# Antibody Fv variants against an Hfx-Cass5 integron cassette protein

The target was the integron cassette protein Hfx-Cass5 domain-containing protein from Saccharospirillum sp. MSK14-1.

Target sequence: MIVEEISKIEILENGEMYLVLSSGGKEEYHNIYREAAEVYWDRERKAFKAPTPRKWSHVDWYKHIVSVAASGLRLSLQVSDNTIWVNVPEPTKSEILGLIK

Starting Fv, numbered sequentially along each chain: VH: EVQLVESGAEVKKPGASVKVSCKASGYIFLPYYIHWVRQAPGQRLEWMGWIDIEDDETKYSQKFQDRVTITRDTSASTAYMELSSLRSEDTAIYYCARSPRKRDEETGEIYPGPLDYWGQGTLVTVSS VL: QSALTQPASVSGSPGQSITISCTGTSSDIGDGNYVSWFQQHPGKAPKLMLYDDDYRPSGVSSRFSGSKSGNTASLTISGLQAEDEADYYCSSITSSQKVVFGGGTKLTVL

Structure prediction before any mutation:
């Protein structure tokens, strides 16, 4: 399993969420769409991307991305003290951080 | 550690109904389909239907559509298949399997992806 | 509902390559419908070996490969081994978004 540090978690005004990788990722990360329900790799943002939530929360989408990156690409996505949080509500951030600890 | 765990074996009489459960764990349940596929002893795999967990939409094989009902309980991460008016030829192993919810890039159409994880199977025996 | 057509059985010796065919209609395979392949050992649930015609899930040996042309998909197993002895099923997502399976192929390794 390869460790990938998340440098930024950003929720856009439209509700899409991006998990940006410090490394900039690899070209083969686009293959996540084959194994994952509605998760894509964004080459320009260097990020795994989830759609605007419908019935799921952003926390649920975070769990989903982490799970399918592990099973589909053999990646361990890691939040760190260096991770920048953009437009992420405090309850959402706290819940995501609680999953790690 | 994706798991689909099915309910235990059933013995039924002709004319009865059976309801098999499929409890999912190790993944987020909503963005997936659950399919039901059966296999009579020594026979081929036979698709019965699917449920889109998010929107509760179902689609059934024409062979089974009059007797099968597929449902789900999202709070329990569980899907169900009920087969009514049982006959001896309904003796089979009943599998649940998941597939990811996919979108066609050109049409935007939502469709099921591959059946990537399967339950252990539930033997239903129908005998008088 | 129609079934996809597979040979009833195929056989090969250890180390050989074998190919299993899966033929449908244009509405089952030929219109760009995605094909999957499953391996099933006796008493076990099917295991996904290939999907999207030729894509191998993580953990599946590179000895397994797929192709599709017209209304026919193919599974090729190279370097045949004893544990490859199993039943193999193809499936597709039809144009009406239903699933259809092939009749299955029994692979014997001699």
């Amino acid at each position: 399993m390869i460790v990938e540090e998340i440098s930024k978690i950003e929720i856009l005004e439209n509700g899409e969420m991006y998990l940006v990788l410090s490394s900039g990722g690899k070209e083969e990360y686009h293959n996540i769409y084959r194994e994952a329900a509605e998760v894509y790799w964004d080459r320009e943002r260097k990020a795994f991307k989830a759609p605007t939530p419908r019935k799921w929360s952003h926390v649920d989408w975070y769990k989903h991305i982490v799970s399918v990156a592990a099973s589909g690409l053999r990646l361990s996505l890691q939040v760190s003290d260096n991770t920048i949080w953009v437009n992420v509500p405090e309850p959402t951030k706290s819940e995501i951080l609680g999953l790690i600890k | 550690e994706v798991q689909l765990v099915e309910s235990g074996a059933e013995v039924k009489k002709p004319g009865a109904s059976v309801k098999v459960s499929c409890k999912a764990s190790g993944y987020i349940f909503l963005p997936y389909y659950i399919h039901w596929v059966r296999q009579a002893p020594g026979q081929r795999l036979e698709w019965m239907g699917w449920i889109d967990i998010e929107d509760d939409e179902t689609k059934y094989s024409q062979k089974f559509q009059d007797r099968v009902t597929i449902t789900r309980d999202t709070s329990a991460s569980t899907a169900y298949m009920e087969l009514s008016s049982l006959r001896s030829e309904d003796t089979a192993i009943y599998y649940c399997a998941r597939s990811p919810r996919k979108r066609d890039e050109e049409t935007g159409e939502i469709y099921p992806g591959p059946l990537d994880y399967w339950g252990q199977g539930t033997l239903v025996t129908v005998s008088s | 509902q129609s079934a996809l057509t597979q040979p009833a059985s195929v056989s090969g010796s250890p180390g050989q390559s074998i190919t299993i065919s899966c033929t449908g209609t244009s509405s089952d395979i030929g219109d760009g419908n995605y094909v999957s392949w499953f391996q099933q050992h006796p008493g076990k649930a099917p295991k996904l070996m290939l999907y999207d015609d030729d894509y191998r899930p993580s953990g599946v040996s590179s000895r397994f490969s797929g192709s599709k042309s017209g209304n026919t998909a193919s599974l090729t197993i190279s370097g045949l081994q004893a544990e490859d002895e199993a039943d193999y099923y193809c499936s597709s997502i039809t144009s009406s978004q239903k699933v259809v399976f092939g009749g299955g192929t029994k692979l014997t390794v001699l």

All structures and binding effects described here were computed, not measured.

## 1. Heavy-chain K102R, light-chain D52Y and S58G

Heavy-chain K102 lay against target R34 and hydrogen-bonded to the backbone of target Y33 and R34. Light-chain D52 formed a salt bridge with that same arginine, while light-chain S58 grazed target E35, S71 and R74.

Together the swaps were predicted to disfavor complex formation. The variant could not be placed reliably on the target. Losing the charge partner of R34 may have mattered, but no swap could be singled out.

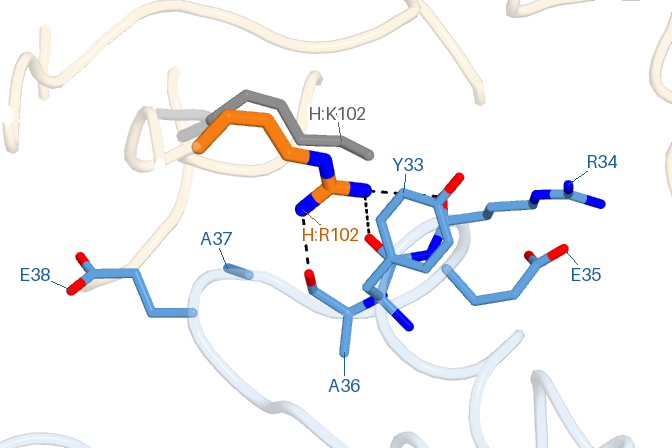
Heavy-chain K102R near target Y33, R34 and E35, with the old side chain gray, the new one orange and target residues blue. Throughout, dashed lines are the polar contacts of just the one model drawn; the description keeps to bonds found in a majority of the models.

## 2. Light-chain Y51H

Framework residue Y51 rested on target R34 and hydrogen-bonded to target E35.

The predicted consequence was a gain, and the variant became the incumbent. H51 kept the R34 contact without the hydrogen bond, and light-chain Y55 now reached E35. The smaller ring may have let its neighbor settle closer.

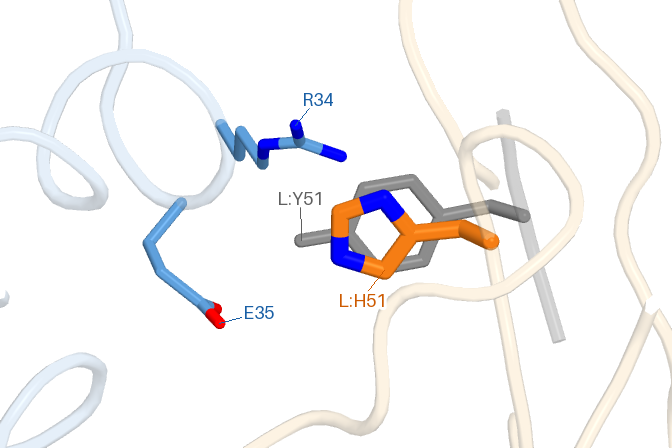
Light-chain Y51H beside target R34 and E35.

## 3. Heavy-chain R101F, light-chain D52S and S58T

Heavy-chain R101 paired with target E38, close to the like charge of target R54. Light-chain D52 paired with target R34, and light-chain S58 hydrogen-bonded to target R74.

With these swaps, the complex was expected to be much less stable. No dependable binding mode emerged. Removing the charge from both R101 and D52 was a plausible cause, though their shares were inseparable.

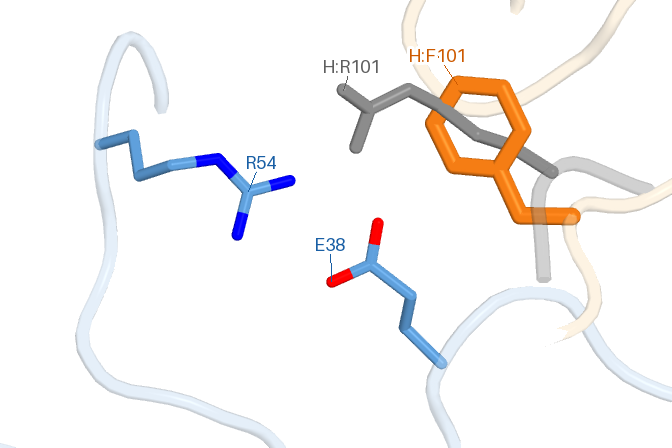
Heavy-chain R101F, superimposed on the incumbent's pose, with target E38 and R54.

## 4. Heavy-chain E54Q

In CDR-H2, E54 made a salt bridge with target R54 and a backbone hydrogen bond to target K55, while sitting near the acidic target E38.

Predicted engagement was severely impaired, and the pose became uncertain. Glutamine has nearly the shape of glutamate but no charge, so attraction to R54 apparently outweighed any repulsion from E38.

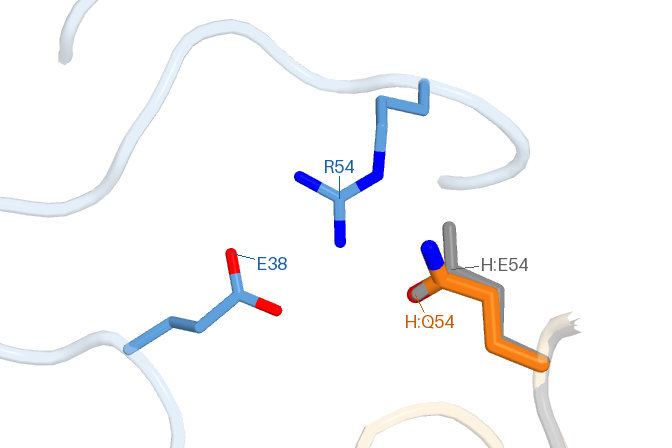
Heavy-chain E54Q, overlaid on the incumbent's pose, with target E38 and R54.

## 5. Light-chain S58V

The hydroxyl-bearing S58, in CDR-L2, was hydrogen-bonded to target R74.

After the swap, predicted affinity was higher, and the variant took over as incumbent. V58 lay against R74 instead. Arginine has an aliphatic stem as well as a charged tip, and nonpolar contact there may have more than replaced the hydrogen bond.

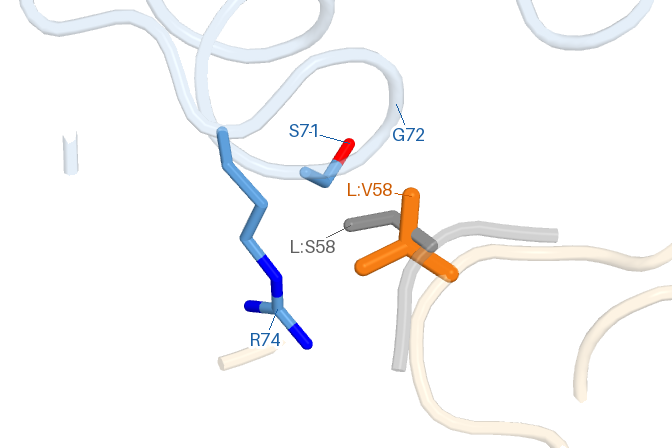
Light-chain S58V with target S71, G72 and R74.

## 6. Heavy-chain Y32F

Y32, in CDR-H1, touched target A37 and H64.

Dropping its hydroxyl likely disfavored complex formation. F32 still met H64 but no longer A37, suggesting that the hydroxyl gave reach or helped orient the ring.

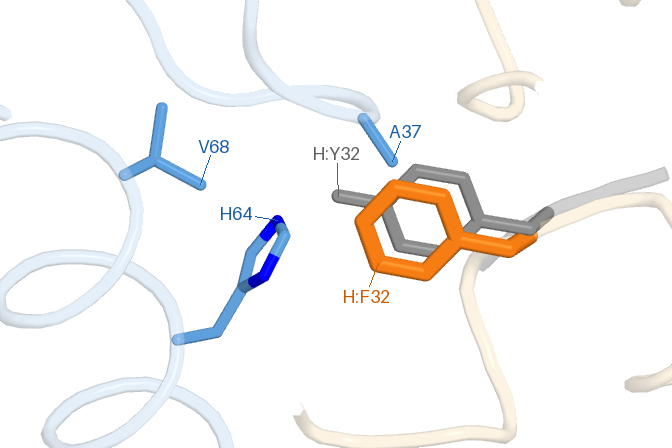
Heavy-chain Y32F among target A37, H64 and V68.

## 7. Heavy-chain P100F

P100, in CDR-H3, sat against target A37.

The computed result was a large loss, with no credible pose. A phenyl ring may not have fitted so near the target's loop, and proline's restraint on the CDR-H3 backbone was also gone.

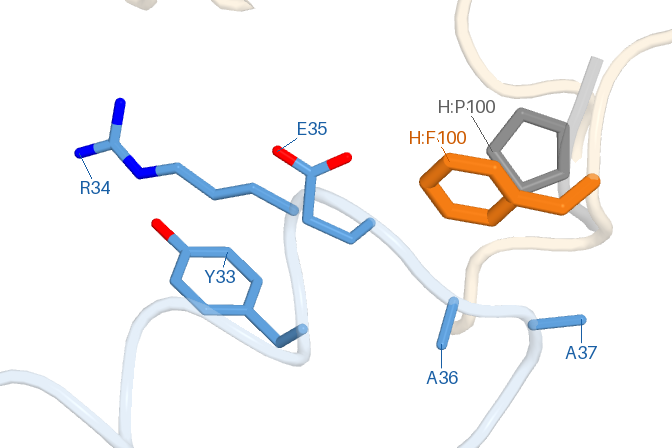
Heavy-chain P100F beside the target stretch from Y33 to A37.

## 8. Light-chain H51Y

This swap restored the starting tyrosine, now with light-chain V58 present. H51 had been leaning on target R34.

The modelled complex was less stable. Y51 regained its hydrogen bond to target E35, light-chain Y55 gained one to target N31, and heavy-chain I28 reached target K63. However, Y55 left E35, and heavy-chain L30 and Y32 left target K55 and A37, respectively. Overall fit seemed to matter more than added hydrogen bonds.

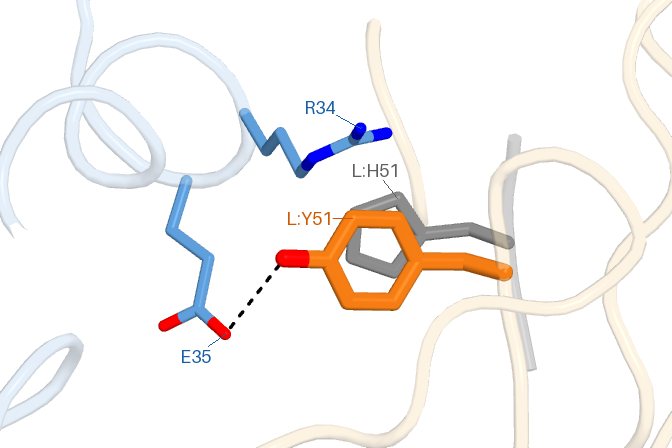
Light-chain H51Y beside target R34 and E35.

## 9. Heavy-chain P31L

P31, in CDR-H1, contacted target A37 and W56.

Engagement was predicted to be greatly enhanced, making this the incumbent. L31 kept those partners and extended to target E38, W61 and H64. Heavy-chain I28 added target D60 and W61, and light-chain H51 hydrogen-bonded to target E35. Heavy-chain E54 lost its backbone bond to target K55, and heavy-chain E105 parted from target Y40. Leucine probably filled an aromatic-lined hollow that proline was too short to occupy.

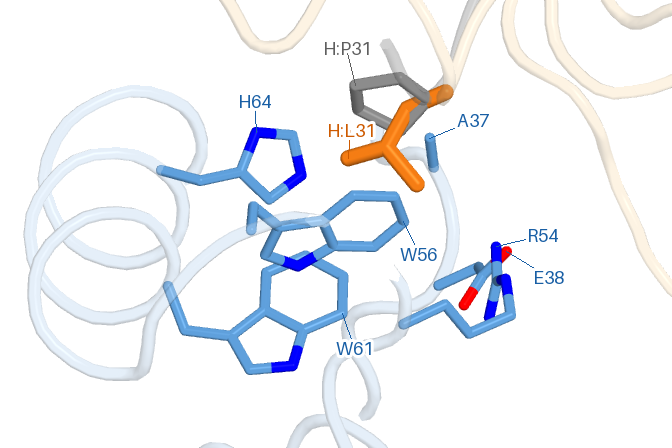
Heavy-chain P31L with target A37, E38, W56, W61 and H64.

## 10. Heavy-chain G108N, light-chain P57H and V58S

Heavy-chain G108 had no persistent target contact. Light-chain P57 just brushed target E35, and light-chain V58 lay against target G72, L73 and R74.

Computed affinity rose, and all three swaps passed into the incumbent. H57 hydrogen-bonded to E35, while the restored S58 touched G72 and bonded to the backbone of target S71. N108 found no steady partner, and heavy-chain Y32 lost target H64. The new polar contacts might explain the gain, but no swap was tested alone.

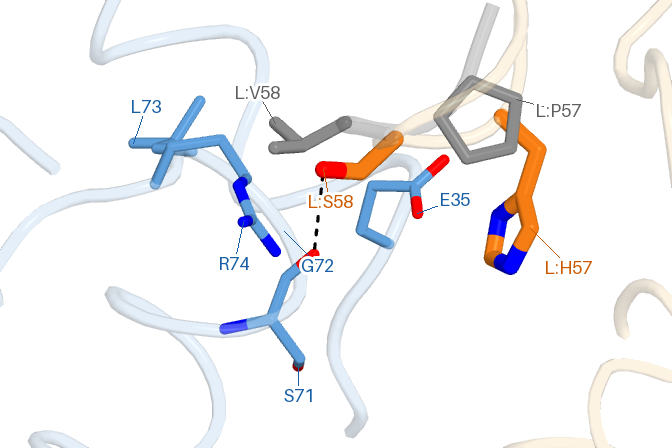
Light-chain V58S and P57H with target E35, S71, G72, L73 and R74.

## 11. Heavy-chain E54D, light-chain Y55A and H57N

Heavy-chain E54 formed its salt bridge with target R54. Light-chain Y55 covered target N31, R34 and E35, and light-chain H57 hydrogen-bonded to E35.

The combination was predicted to strongly disfavor complex formation. D54 lost R54 yet stayed near the like-charged target E38, A55 only skimmed target R74, and N57 had no lasting contact. The Fv shifted: heavy-chain Y32, R101 and K102 picked up contacts, but heavy-chain L31 left target A37 and W56. Every replacement was smaller, so lost reach was a reasonable shared explanation.

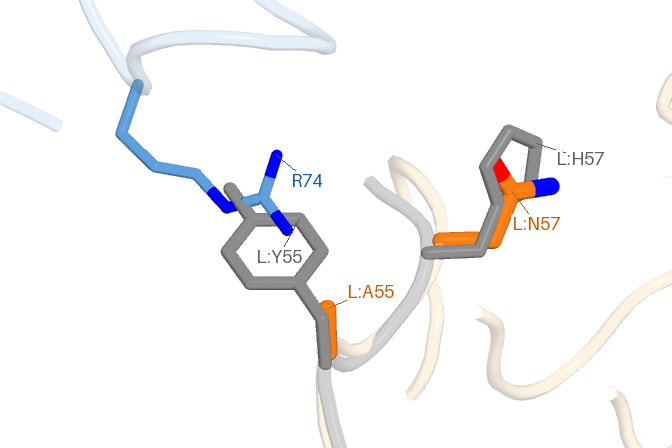
Light-chain Y55A and H57N with target R74, the incumbent superimposed on the variant's pose.

## 12. Heavy-chain I28K

I28, in CDR-H1, nestled against target W56, D60, W61 and H64.

The swap brought a large predicted loss. K28 retained only W56 and made no salt bridge with D60. The pose moved, pulling heavy-chain L30 off W56 and L31 off target E38. A flexible, charged side chain apparently suited this largely aromatic patch poorly.

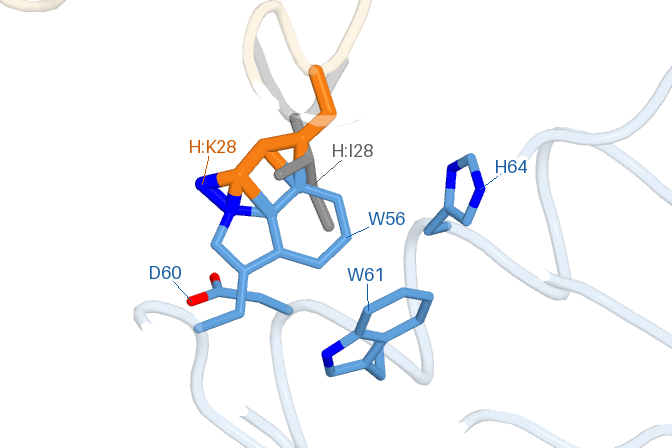
Heavy-chain I28K with target W56, D60, W61 and H64.

## 13. Heavy-chain R101V

R101 still held its salt bridge to target E38, near target R54.

With valine there, the complex was expected to be far less stable, and no trustworthy pose was found. As with the earlier variant containing R101F, pairing with E38 was impossible. This single swap suggested that the arginine was worth its proximity to R54.

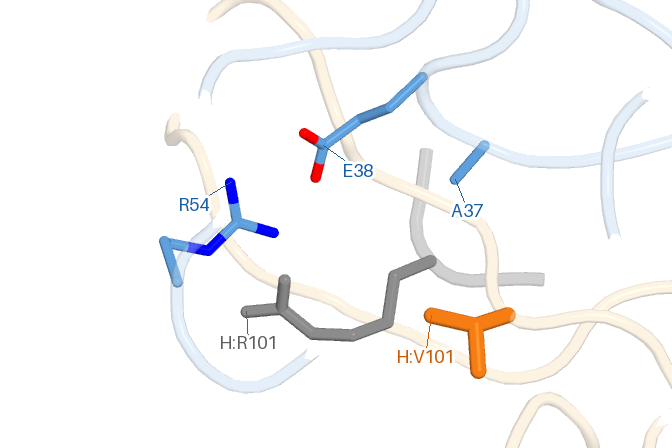
Heavy-chain R101V with target A37, E38 and R54.

## 14. Heavy-chain I28W

Here tryptophan replaced the isoleucine lying on target W56, D60, W61 and H64.

Modelled engagement was badly impaired. W28 exchanged W61 for target K63, and heavy-chain L31 lost target E38, although heavy-chain R103 and E105 gained contact with target Y40. These changes did not fully explain so large a drop. Taken with I28K, the result pointed to a need for compact shape as well as nonpolar character.

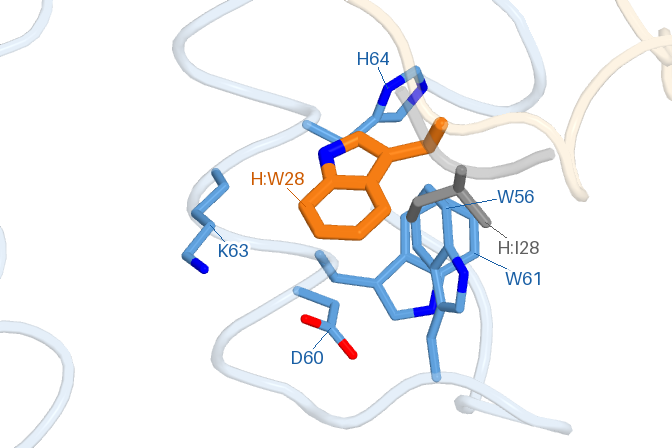
Heavy-chain I28W with target W56, D60, W61, K63 and H64.

## 15. Heavy-chain P100K

Lysine replaced the proline adjoining target A37.

Predicted affinity was much lower, and the Fv had no well-defined placement. Since phenylalanine had fared similarly, added bulk or lost backbone rigidity seemed a likelier cause than charge alone.

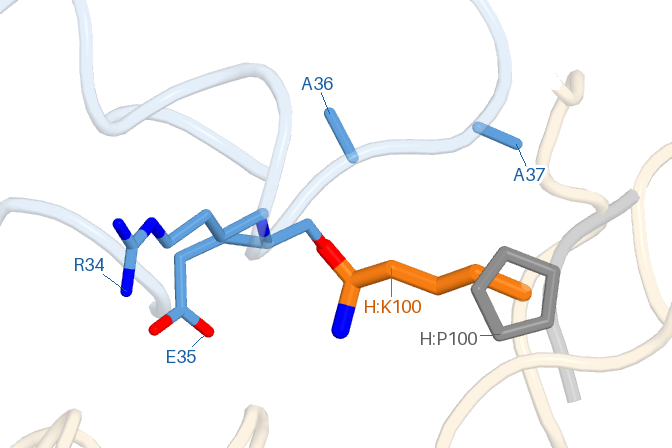
Heavy-chain P100K near target R34, E35, A36 and A37.

## 16. Heavy-chain L30A and P100K, light-chain H57L

Heavy-chain L30 touched target K55 and W56, heavy-chain P100 met target A37, and light-chain H57 hydrogen-bonded to target E35.

The set likely disfavored complex formation by a wide margin, leaving no convincing pose. P100K had done as much alone, so little could be inferred about the other swaps.

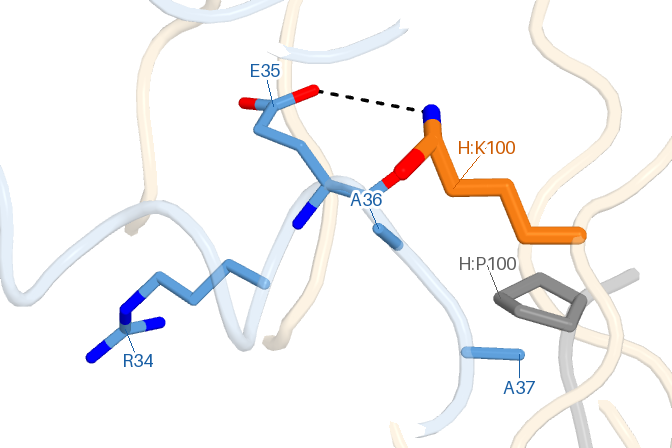
Heavy-chain P100K in the combined variant, near target R34, E35, A36 and A37.

## The final design and what the target favors

Variant 10 was the best overall, with a confidently modelled interface and far better predicted binding than the start. It carried heavy-chain P31L and G108N and light-chain Y51H and P57H, with light-chain position 58 back to serine.

Final Fv: VH: EVQLVESGAEVKKPGASVKVSCKASGYIFLLYYIHWVRQAPGQRLEWMGWIDIEDDETKYSQKFQDRVTITRDTSASTAYMELSSLRSEDTAIYYCARSPRKRDEETNEIYPGPLDYWGQGTLVTVSS VL: QSALTQPASVSGSPGQSITISCTGTSSDIGDGNYVSWFQQHPGKAPKLMLHDDDYRHSGVSSRFSGSKSGNTASLTISGLQAEDEADYYCSSITSSQKVVFGGGTKLTVL

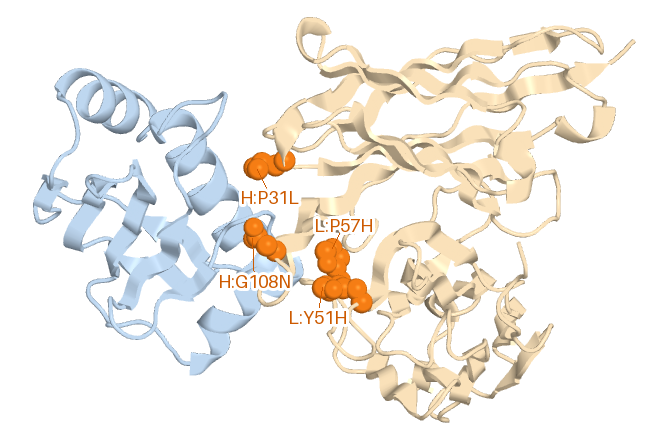
The final complex, with the target pale blue, the binder pale orange and side chains that differ from the start as orange spheres.

The predictions favor medium-sized aliphatic side chains on the target's W56, W61 and H64 patch: isoleucine at heavy-chain 28 and leucine at 31, flanked by L30. Beside target A37, they favor heavy-chain P100 and tyrosine over phenylalanine at heavy-chain 32.

They also favor complementary charges, with heavy-chain E54 facing target R54 and heavy-chain R101 facing target E38. Around target R34 and E35, light-chain histidine was preferred to tyrosine at 51. Light-chain D52, Y55 and H57 and heavy-chain K102 look worth keeping, though they were changed only in combinations. Light-chain 58 accommodated serine or valine, depending on context.

On these predictions, a designer should avoid neutralizing heavy-chain E54 or R101, putting large side chains at heavy-chain 100, or placing lysine or tryptophan at heavy-chain 28.